Fitting a nanobody to a helical patch of SarZ

A surface that mixes charged and oily side chains poses a chemical problem: covering the oily parts is favorable, but stripping water from a charge is costly unless a partner takes its place. The site considered here, on the bacterial HTH-type transcriptional regulator SarZ, is such a surface, and the binder is a 121-residue nanobody. Nothing here comes from experiment; all structures and binding effects are computed predictions.

Target sequence: MDQDYKTYMKLENQLCFKLYAASRMVTSTYTQFLKPLGLTYTQYIVFLVLWEKDGITVGQLCEKLYLDNGTITPIIKKMQSQGYLERVRSSNDDRIVIIYLTDEGKKLQEKVKDIPKLMNGCLELSDEKKVQLYDLLQDFLNSNDSKKNRRQL

Starting nanobody: QVQLVESGGGVVQPGRSLRLSCAASGFVSSILWMGWYRQAPGKQRELVARIRTASGRTNYADSVKGRFTISRDNSKNTMYLQMNSLKPEDTAVYYCAARLLEFWPLEPIHWGQGTQVTVSS

Computed backbone of the complex, before any changes:
């Protein structure tokens, strides 16, 4: 229906744009707290994975973050040059790279420990709406991830 | 801060049924999911069933699929576990559990005090 496309192509009618804008607002808010420490949001989420458990492969990191190798590799190289992690090739397969935090990378967690609470003061959404959003986003990610595990949260 | 109070445990014969209840109070608006875990003597605590508060979507351990049903009364913040065709292997302390999204990150799991279920002839 040719006339209908002009209606649903209006920006206000674009669900995809609302996701994009919300993501930008969230990452911009994190940047306020991370920039004084010389960190980007993308480095922060890499740290979140590694603070839980380091000694994981680059492939496992990509899987957890919904990012590809081409995106992750420059980030990891930057973090290594900053002294926060080391990249180690597997002795069994030199195509496999394993990521370990340095002591400086581990210590950094303490400097950012308050960010989760600070985000609560900057982003406004009721508790009920946050729960609904989390559940919907988890379903969206699970349905659109052809090779990722299905986390029970 | 959420409080979880279990009820409905007891001693039953194999093949019979039992219904567990868990009432939640406190910061219930931030509960992401509620569930039942169980722990037999000398074993690790294991997931039995879980229900997400917003969607109502459920997840079950393989050992209880088809026999146990988890449900929730949205208006009363009460979760139920209907346990049919009980086996001696279901004997355990059953714990109500909840995971909260009170701030932007998930909170640690909150636990009830537990209720004993014993299946014996």

Residues are numbered sequentially along each chain, without an antibody scheme. The nanobody has three binding loops. In the starting model, CDR1 touches the target's Tyr134, CDR2 faces its Asp135 and Asp139, and CDR3 lies across residues from its Pro116 to Tyr134. Each variant is made from, and compared with, the best design so far, called the template.

Q: The binder's Ser55, in CDR2, hydrogen-bonds to the target's Asp135. Can p.Ser55Tyr be regarded as beneficial for engagement of the target?

A: No, it is predicted to be detrimental, and no reliable pose emerges. Tyrosine keeps a hydroxyl but carries it on a long, rigid side chain, probably too far out to replace serine's bond.

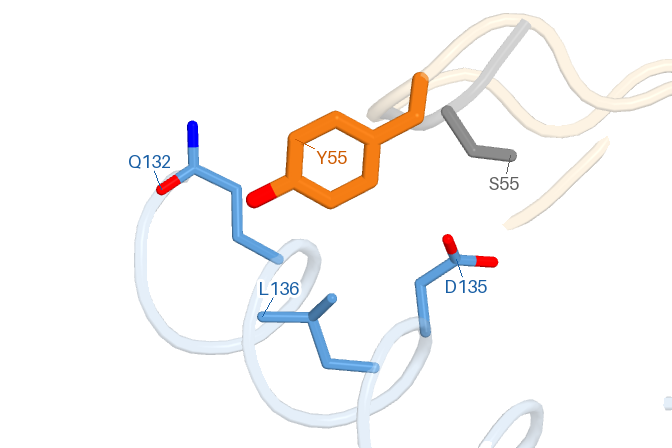
The p.Ser55Tyr site, with the old side chain gray, the new one orange, and target residues Gln132, Asp135 and Leu136 blue. Only one of the repeated predictions is pictured each time, with dashes for its possible hydrogen bonds; the text goes by what most predictions agree on, which may be fewer bonds.

Q: The binder's Arg57, also in CDR2, forms a salt bridge with the target's Asp139. Is p.Arg57Lys likely to make the binder stickier?

A: Yes, it is predicted to be stickier, and this variant becomes the template. Lysine keeps the positive charge and the same salt bridge, so the contacts do not explain the gain.

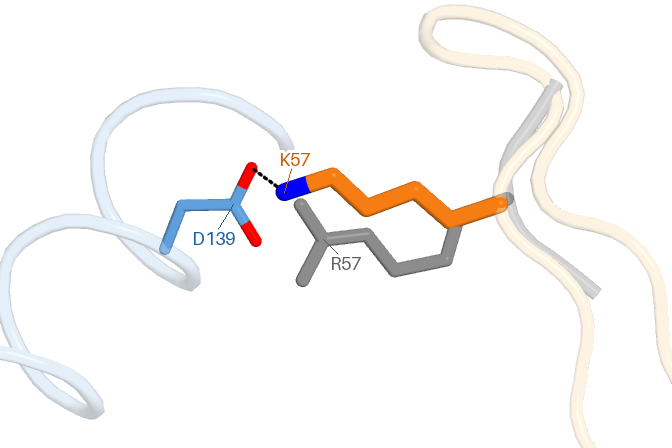
The p.Arg57Lys mutation beside the target's Asp139.

Q: The binder's Arg52, in CDR2, forms salt bridges with the target's Asp135 and Asp139 and hydrogen-bonds to the Asp135 backbone. Is p.Arg52Lys an upgrade over the template?

A: No, it is a large predicted downgrade, leaving the binder without a dependable placement. Arginine's broad guanidinium group can address several acceptors at once, and lysine's single amino group probably cannot span this arrangement.

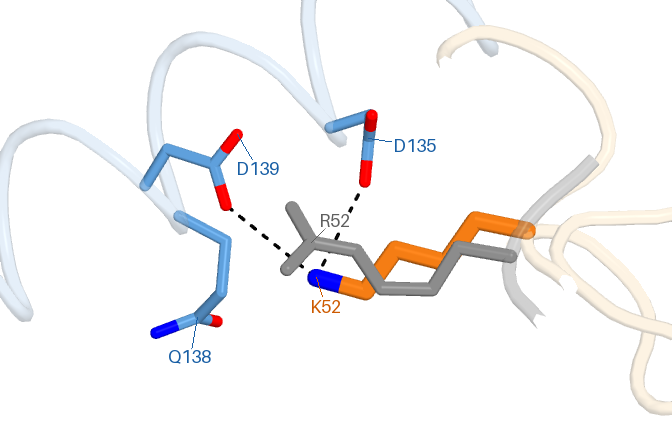
The p.Arg52Lys mutation with the target's Asp135, Gln138 and Asp139.

Q: The binder's Leu32, in CDR1, rests against the target's Val131 and Tyr134. Can p.Leu32Arg be regarded as beneficial?

A: No, it is computed to be strongly detrimental, and the bound arrangement becomes uncertain. The likely cause is that a long, charged side chain replaces a compact hydrophobic one on a nonpolar patch.

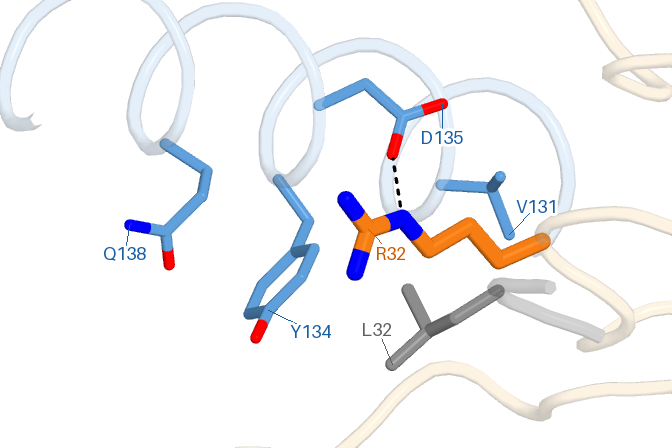
The p.Leu32Arg mutation with the target's Val131, Tyr134, Asp135 and Gln138.

Q: In the template, the binder's Ser30, in CDR1, hydrogen-bonds to the target's Asp127. Is p.Ser30Tyr likely to make the binder stickier?

A: No, it is expected to be far less sticky, and no trustworthy pose is found. An aromatic ring may be too bulky where the loop approaches this aspartate.

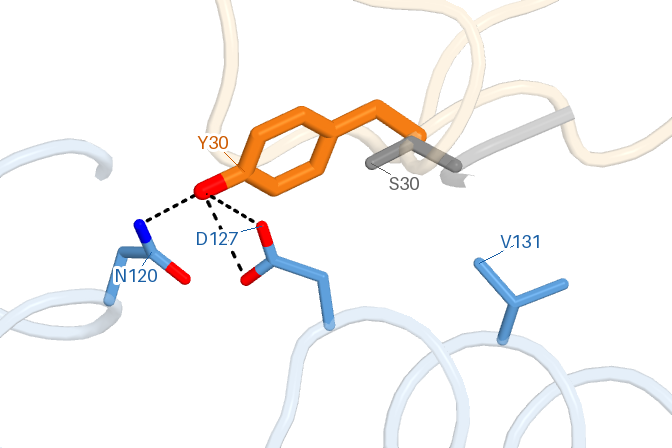
The p.Ser30Tyr mutation with the target's Asn120, Asp127 and Val131.

Q: The binder's Leu100, in CDR3, makes no consistent contact with the target. Is p.Leu100Gly an upgrade?

A: No, it is a severe downgrade in predicted binding, with no settled pose. Direct contacts cannot explain this. Leucine may support the shape of CDR3, which glycine would loosen by removing the side chain and freeing the backbone.

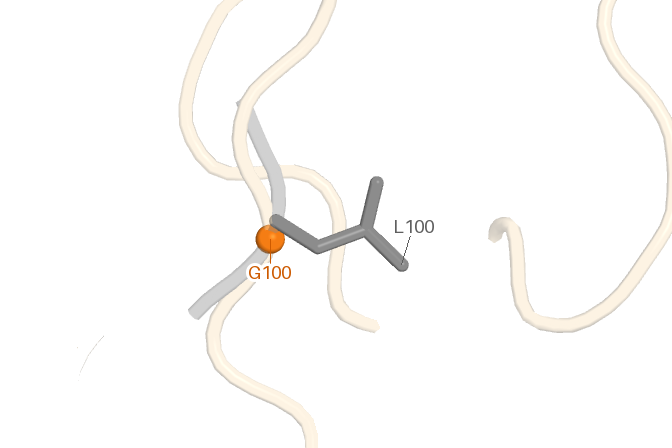
The p.Leu100Gly mutation, with no target residue near enough to draw.

Q: The binder's Ser29, in CDR1, also hydrogen-bonds to the target's Asp127. Can p.Ser29Gly be regarded as beneficial?

A: No, it is predicted to be highly detrimental, and the binder cannot be placed with confidence. Glycine has no hydroxyl to offer the carboxylate, and its flexibility may also unsettle the loop.

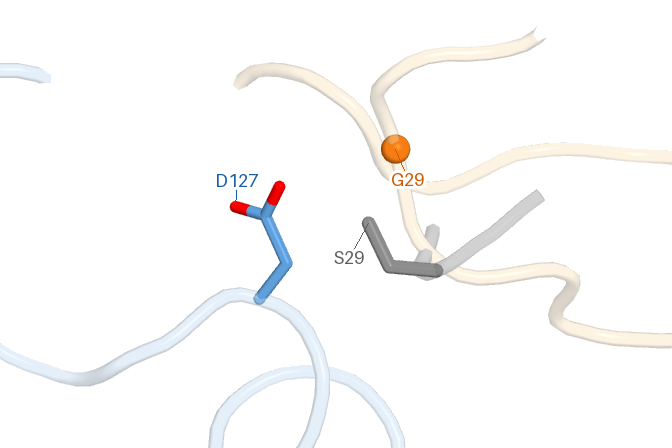
The p.Ser29Gly variant laid onto the earlier design's pose, beside the target's Asp127.

Q: The binder's Ile31, in CDR1, only grazes the target's Val131. Is p.Ile31Leu likely to make the binder stickier?

A: No, it is modelled as less sticky. Leucine brushes Val131 just as lightly. Elsewhere, the binder's Ser30 trades its hydrogen bond to the target's Asp127 for simple contact, while its Arg52 and Pro105 settle against the target's Asp135 and Pro116, respectively. Moving the side chain's branch point may nudge CDR1, but these mixed changes give no clear cause.

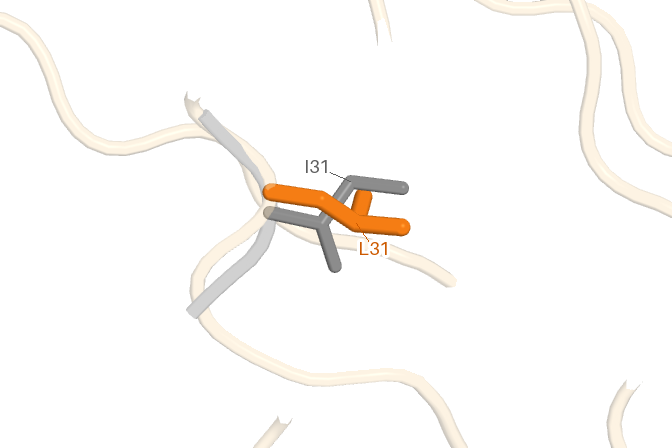
The p.Ile31Leu mutation, with no target residue within drawing range.

Q: The binder's Phe103, in CDR3, lies against the target's Asn120 and Leu123. Is p.Phe103Leu an upgrade?

A: No, it is a predicted downgrade. Leucine still touches the target's Asn120 but exchanges Leu123 for Pro116. Its branched shape may suit this surface less well than a flat ring does.

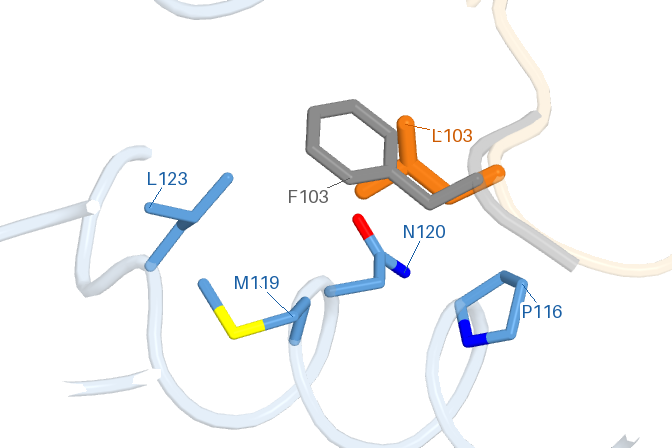
The p.Phe103Leu mutation with the target's Pro116, Met119, Asn120 and Leu123.

Q: The binder's Leu101, in CDR3, nestles against the target's Lys130 and Tyr134. Can p.Leu101Phe be regarded as beneficial?

A: No, it is computed to be very detrimental, and no convincing pose remains. Both residues are hydrophobic, which suggests a problem of size or shape in the space beside the target's helix.

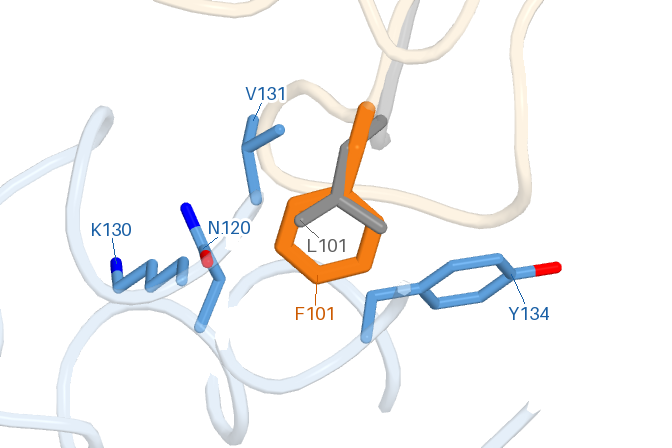
The p.Leu101Phe mutation with the target's Asn120, Lys130, Val131 and Tyr134.

Q: The template still has Phe103 against the target's Asn120 and Leu123. Is p.Phe103Gly likely to make the binder stickier?

A: Yes, it is predicted to be stickier, and it becomes the template. The pose shifts, and the Gly103 backbone hydrogen-bonds to the target's Lys130. The binder's Trp104 gains contact with the target's Met119 and a backbone hydrogen bond to Asn120, while the binder's Ser30 now touches the target's Asp127 without a hydrogen bond. Removing the side chain altogether probably lets the loop reseat in a way that neither phenylalanine nor leucine allows.

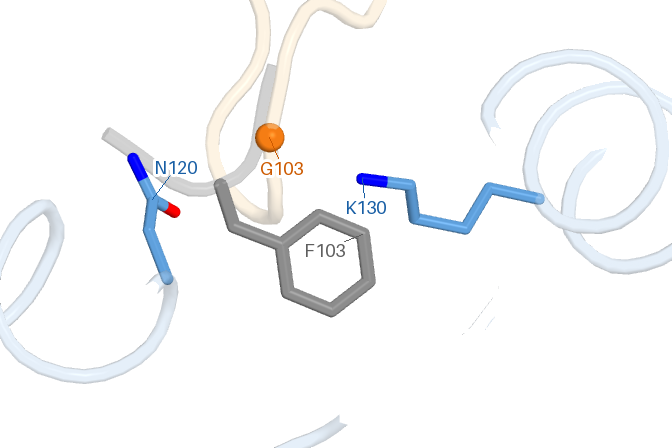
The p.Phe103Gly mutation, with the earlier binder laid onto the variant's pose beside the target's Asn120 and Lys130.

Q: The binder's Arg99, in CDR3, has no lasting contact with the target. Is p.Arg99Gln an upgrade?

A: No, it is a sideways move in predicted binding and is not kept. Glutamine does not engage the target either, so this charge seems to matter little.

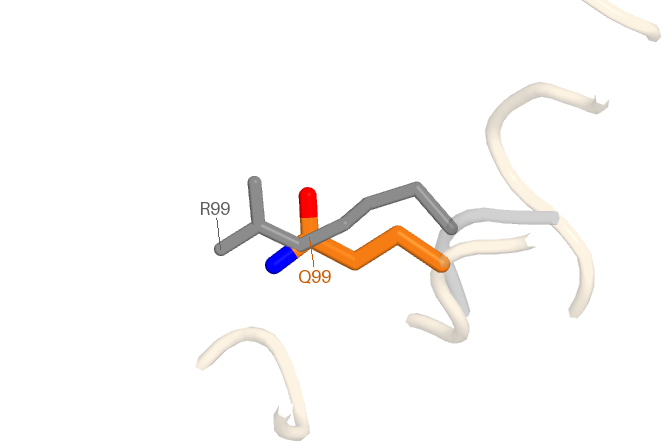
The p.Arg99Gln mutation, with no target residue close enough to show.

Q: The binder's Ile31 remains in faint contact with the target's Val131. Can p.Ile31Arg be regarded as beneficial?

A: No, it is predicted to be strongly detrimental, with no reliable pose. Since even leucine is unfavorable here, isoleucine may help shape CDR1, a role that a long, charged residue would fill poorly.

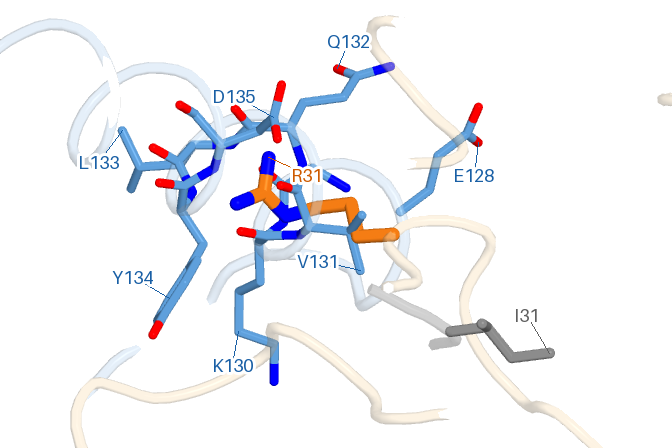
The p.Ile31Arg variant laid onto the earlier design's pose, with target residues Glu128 through Asp135.

Q: The binder's Pro105, in CDR3, leans on the target's Pro116. Is p.Pro105Gly likely to make the binder stickier?

A: No, predicted binding is about unchanged, and the template stays. Glycine makes no steady target contact. The binder's Leu32 gains contact with the target's Val131, while its Leu101 loses contact with the target's Tyr134. The proline ring appears dispensable.

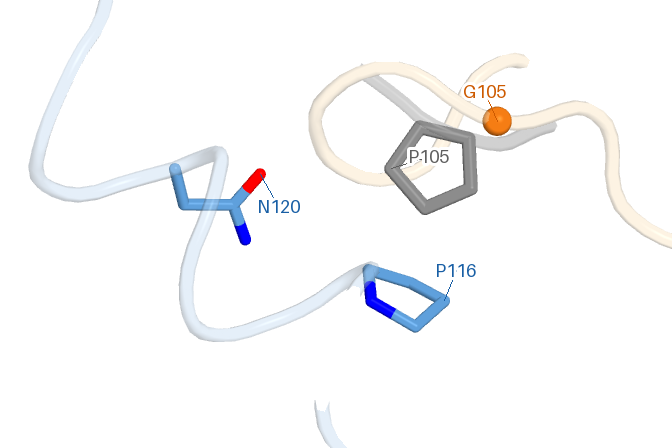
The p.Pro105Gly mutation with the target's Pro116 and Asn120.

Q: With the binder's Pro105 still against the target's Pro116, is p.Pro105Val an upgrade?

A: Yes, it is a predicted upgrade and becomes the template. Valine only skims Pro116, and the binder's Leu32 and Leu101 change contacts just as they do with glycine, so contacts do not explain the difference. Perhaps valine lifts proline's backbone constraint without making the loop as floppy as glycine does.

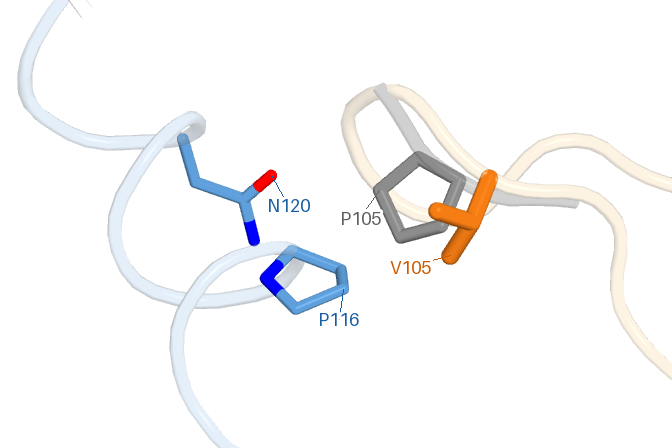
The p.Pro105Val mutation with the target's Pro116 and Asn120.

Q: The binder's Leu101 now sits against the target's Lys130 and Val131. Can p.Leu101Trp be regarded as beneficial?

A: No, it is computed to be highly detrimental. Tryptophan contacts the target's Tyr134 instead. The binder's Leu32 loses the target's Val131, and its Arg52 loses both its packing against Asp135 and its salt bridge with Asp139. Taken with the phenylalanine result, this suggests that a large ring here pries neighboring contacts apart.

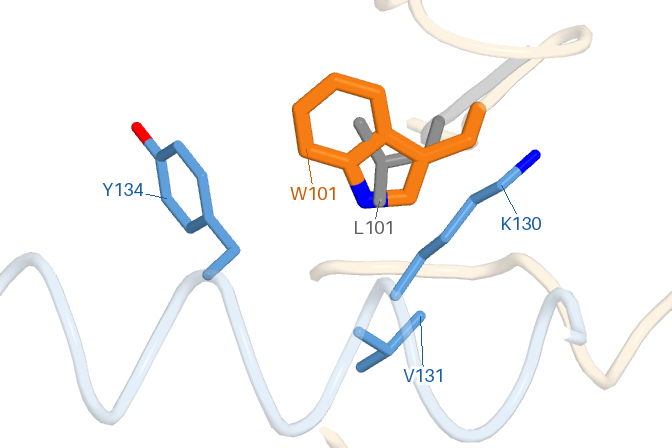
The p.Leu101Trp mutation with the target's Lys130, Val131 and Tyr134.

Q: The binder's Lys57 forms a salt bridge with the target's Asp139. Is the reversal p.Lys57Arg likely to make the binder stickier?

A: No, binding is expected to be about the same, so lysine stays. Arginine makes the same bridge. Lysine's earlier advantage does not show in this template and may depend on the rest of the design.

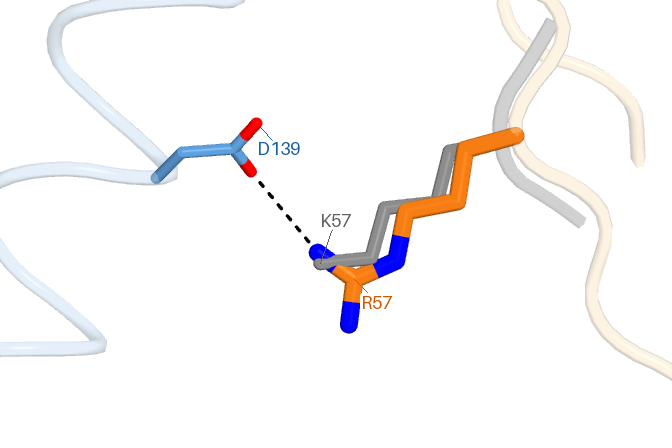
The p.Lys57Arg mutation beside the target's Asp139.

The best design overall carries p.Arg57Lys + p.Phe103Gly + p.Pro105Val. It is predicted to bind far better than the starting nanobody, and its interface is modelled with confidence.

Final sequence: QVQLVESGGGVVQPGRSLRLSCAASGFVSSILWMGWYRQAPGKQRELVARIRTASGKTNYADSVKGRFTISRDNSKNTMYLQMNSLKPEDTAVYYCAARLLEGWVLEPIHWGQGTQVTVSS

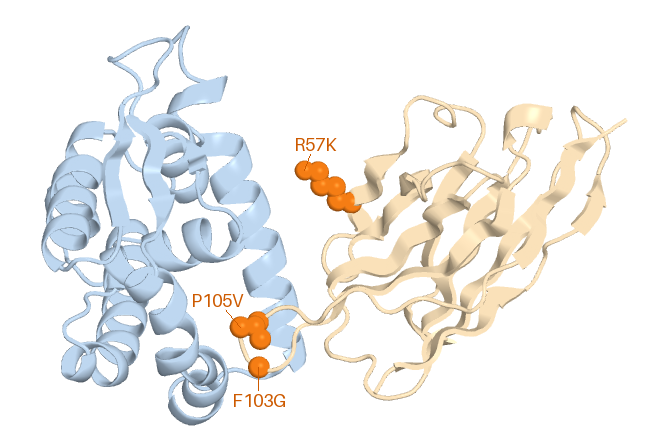
The whole final complex, with the target pale blue, the binder pale orange, and side chains that differ from the start as orange spheres.

At the target's acidic Asp135 and Asp139, the predictions favor a binder with arginine at 52 to reach both, a small hydrogen-bonding serine at 55, and lysine at 57, where arginine does about as well in the final design. Against the target's Lys130, Val131 and Tyr134, they favor hydrophobic side chains of moderate size, namely leucines at binder positions 32 and 101. The binder's Ala54 and Leu106 add contacts, though neither is varied here.

In CDR3, the predictions favor valine at 105 and glycine at 103, whose backbone bonds to the target's Lys130. Between them the binder's Trp104, also never varied, spreads over the target's Met119, Leu123, Leu125 and Lys130 and hydrogen-bonds to Asn120 and the Leu123 backbone.

They argue against aromatic rings at binder positions 30, 55 and 101, arginine at 31 or 32, lysine at 52, and leucine at 103. They also favor keeping the binder's Ser29, Ile31 and Leu100, which have little or no target contact in the final model but may hold the loops in shape.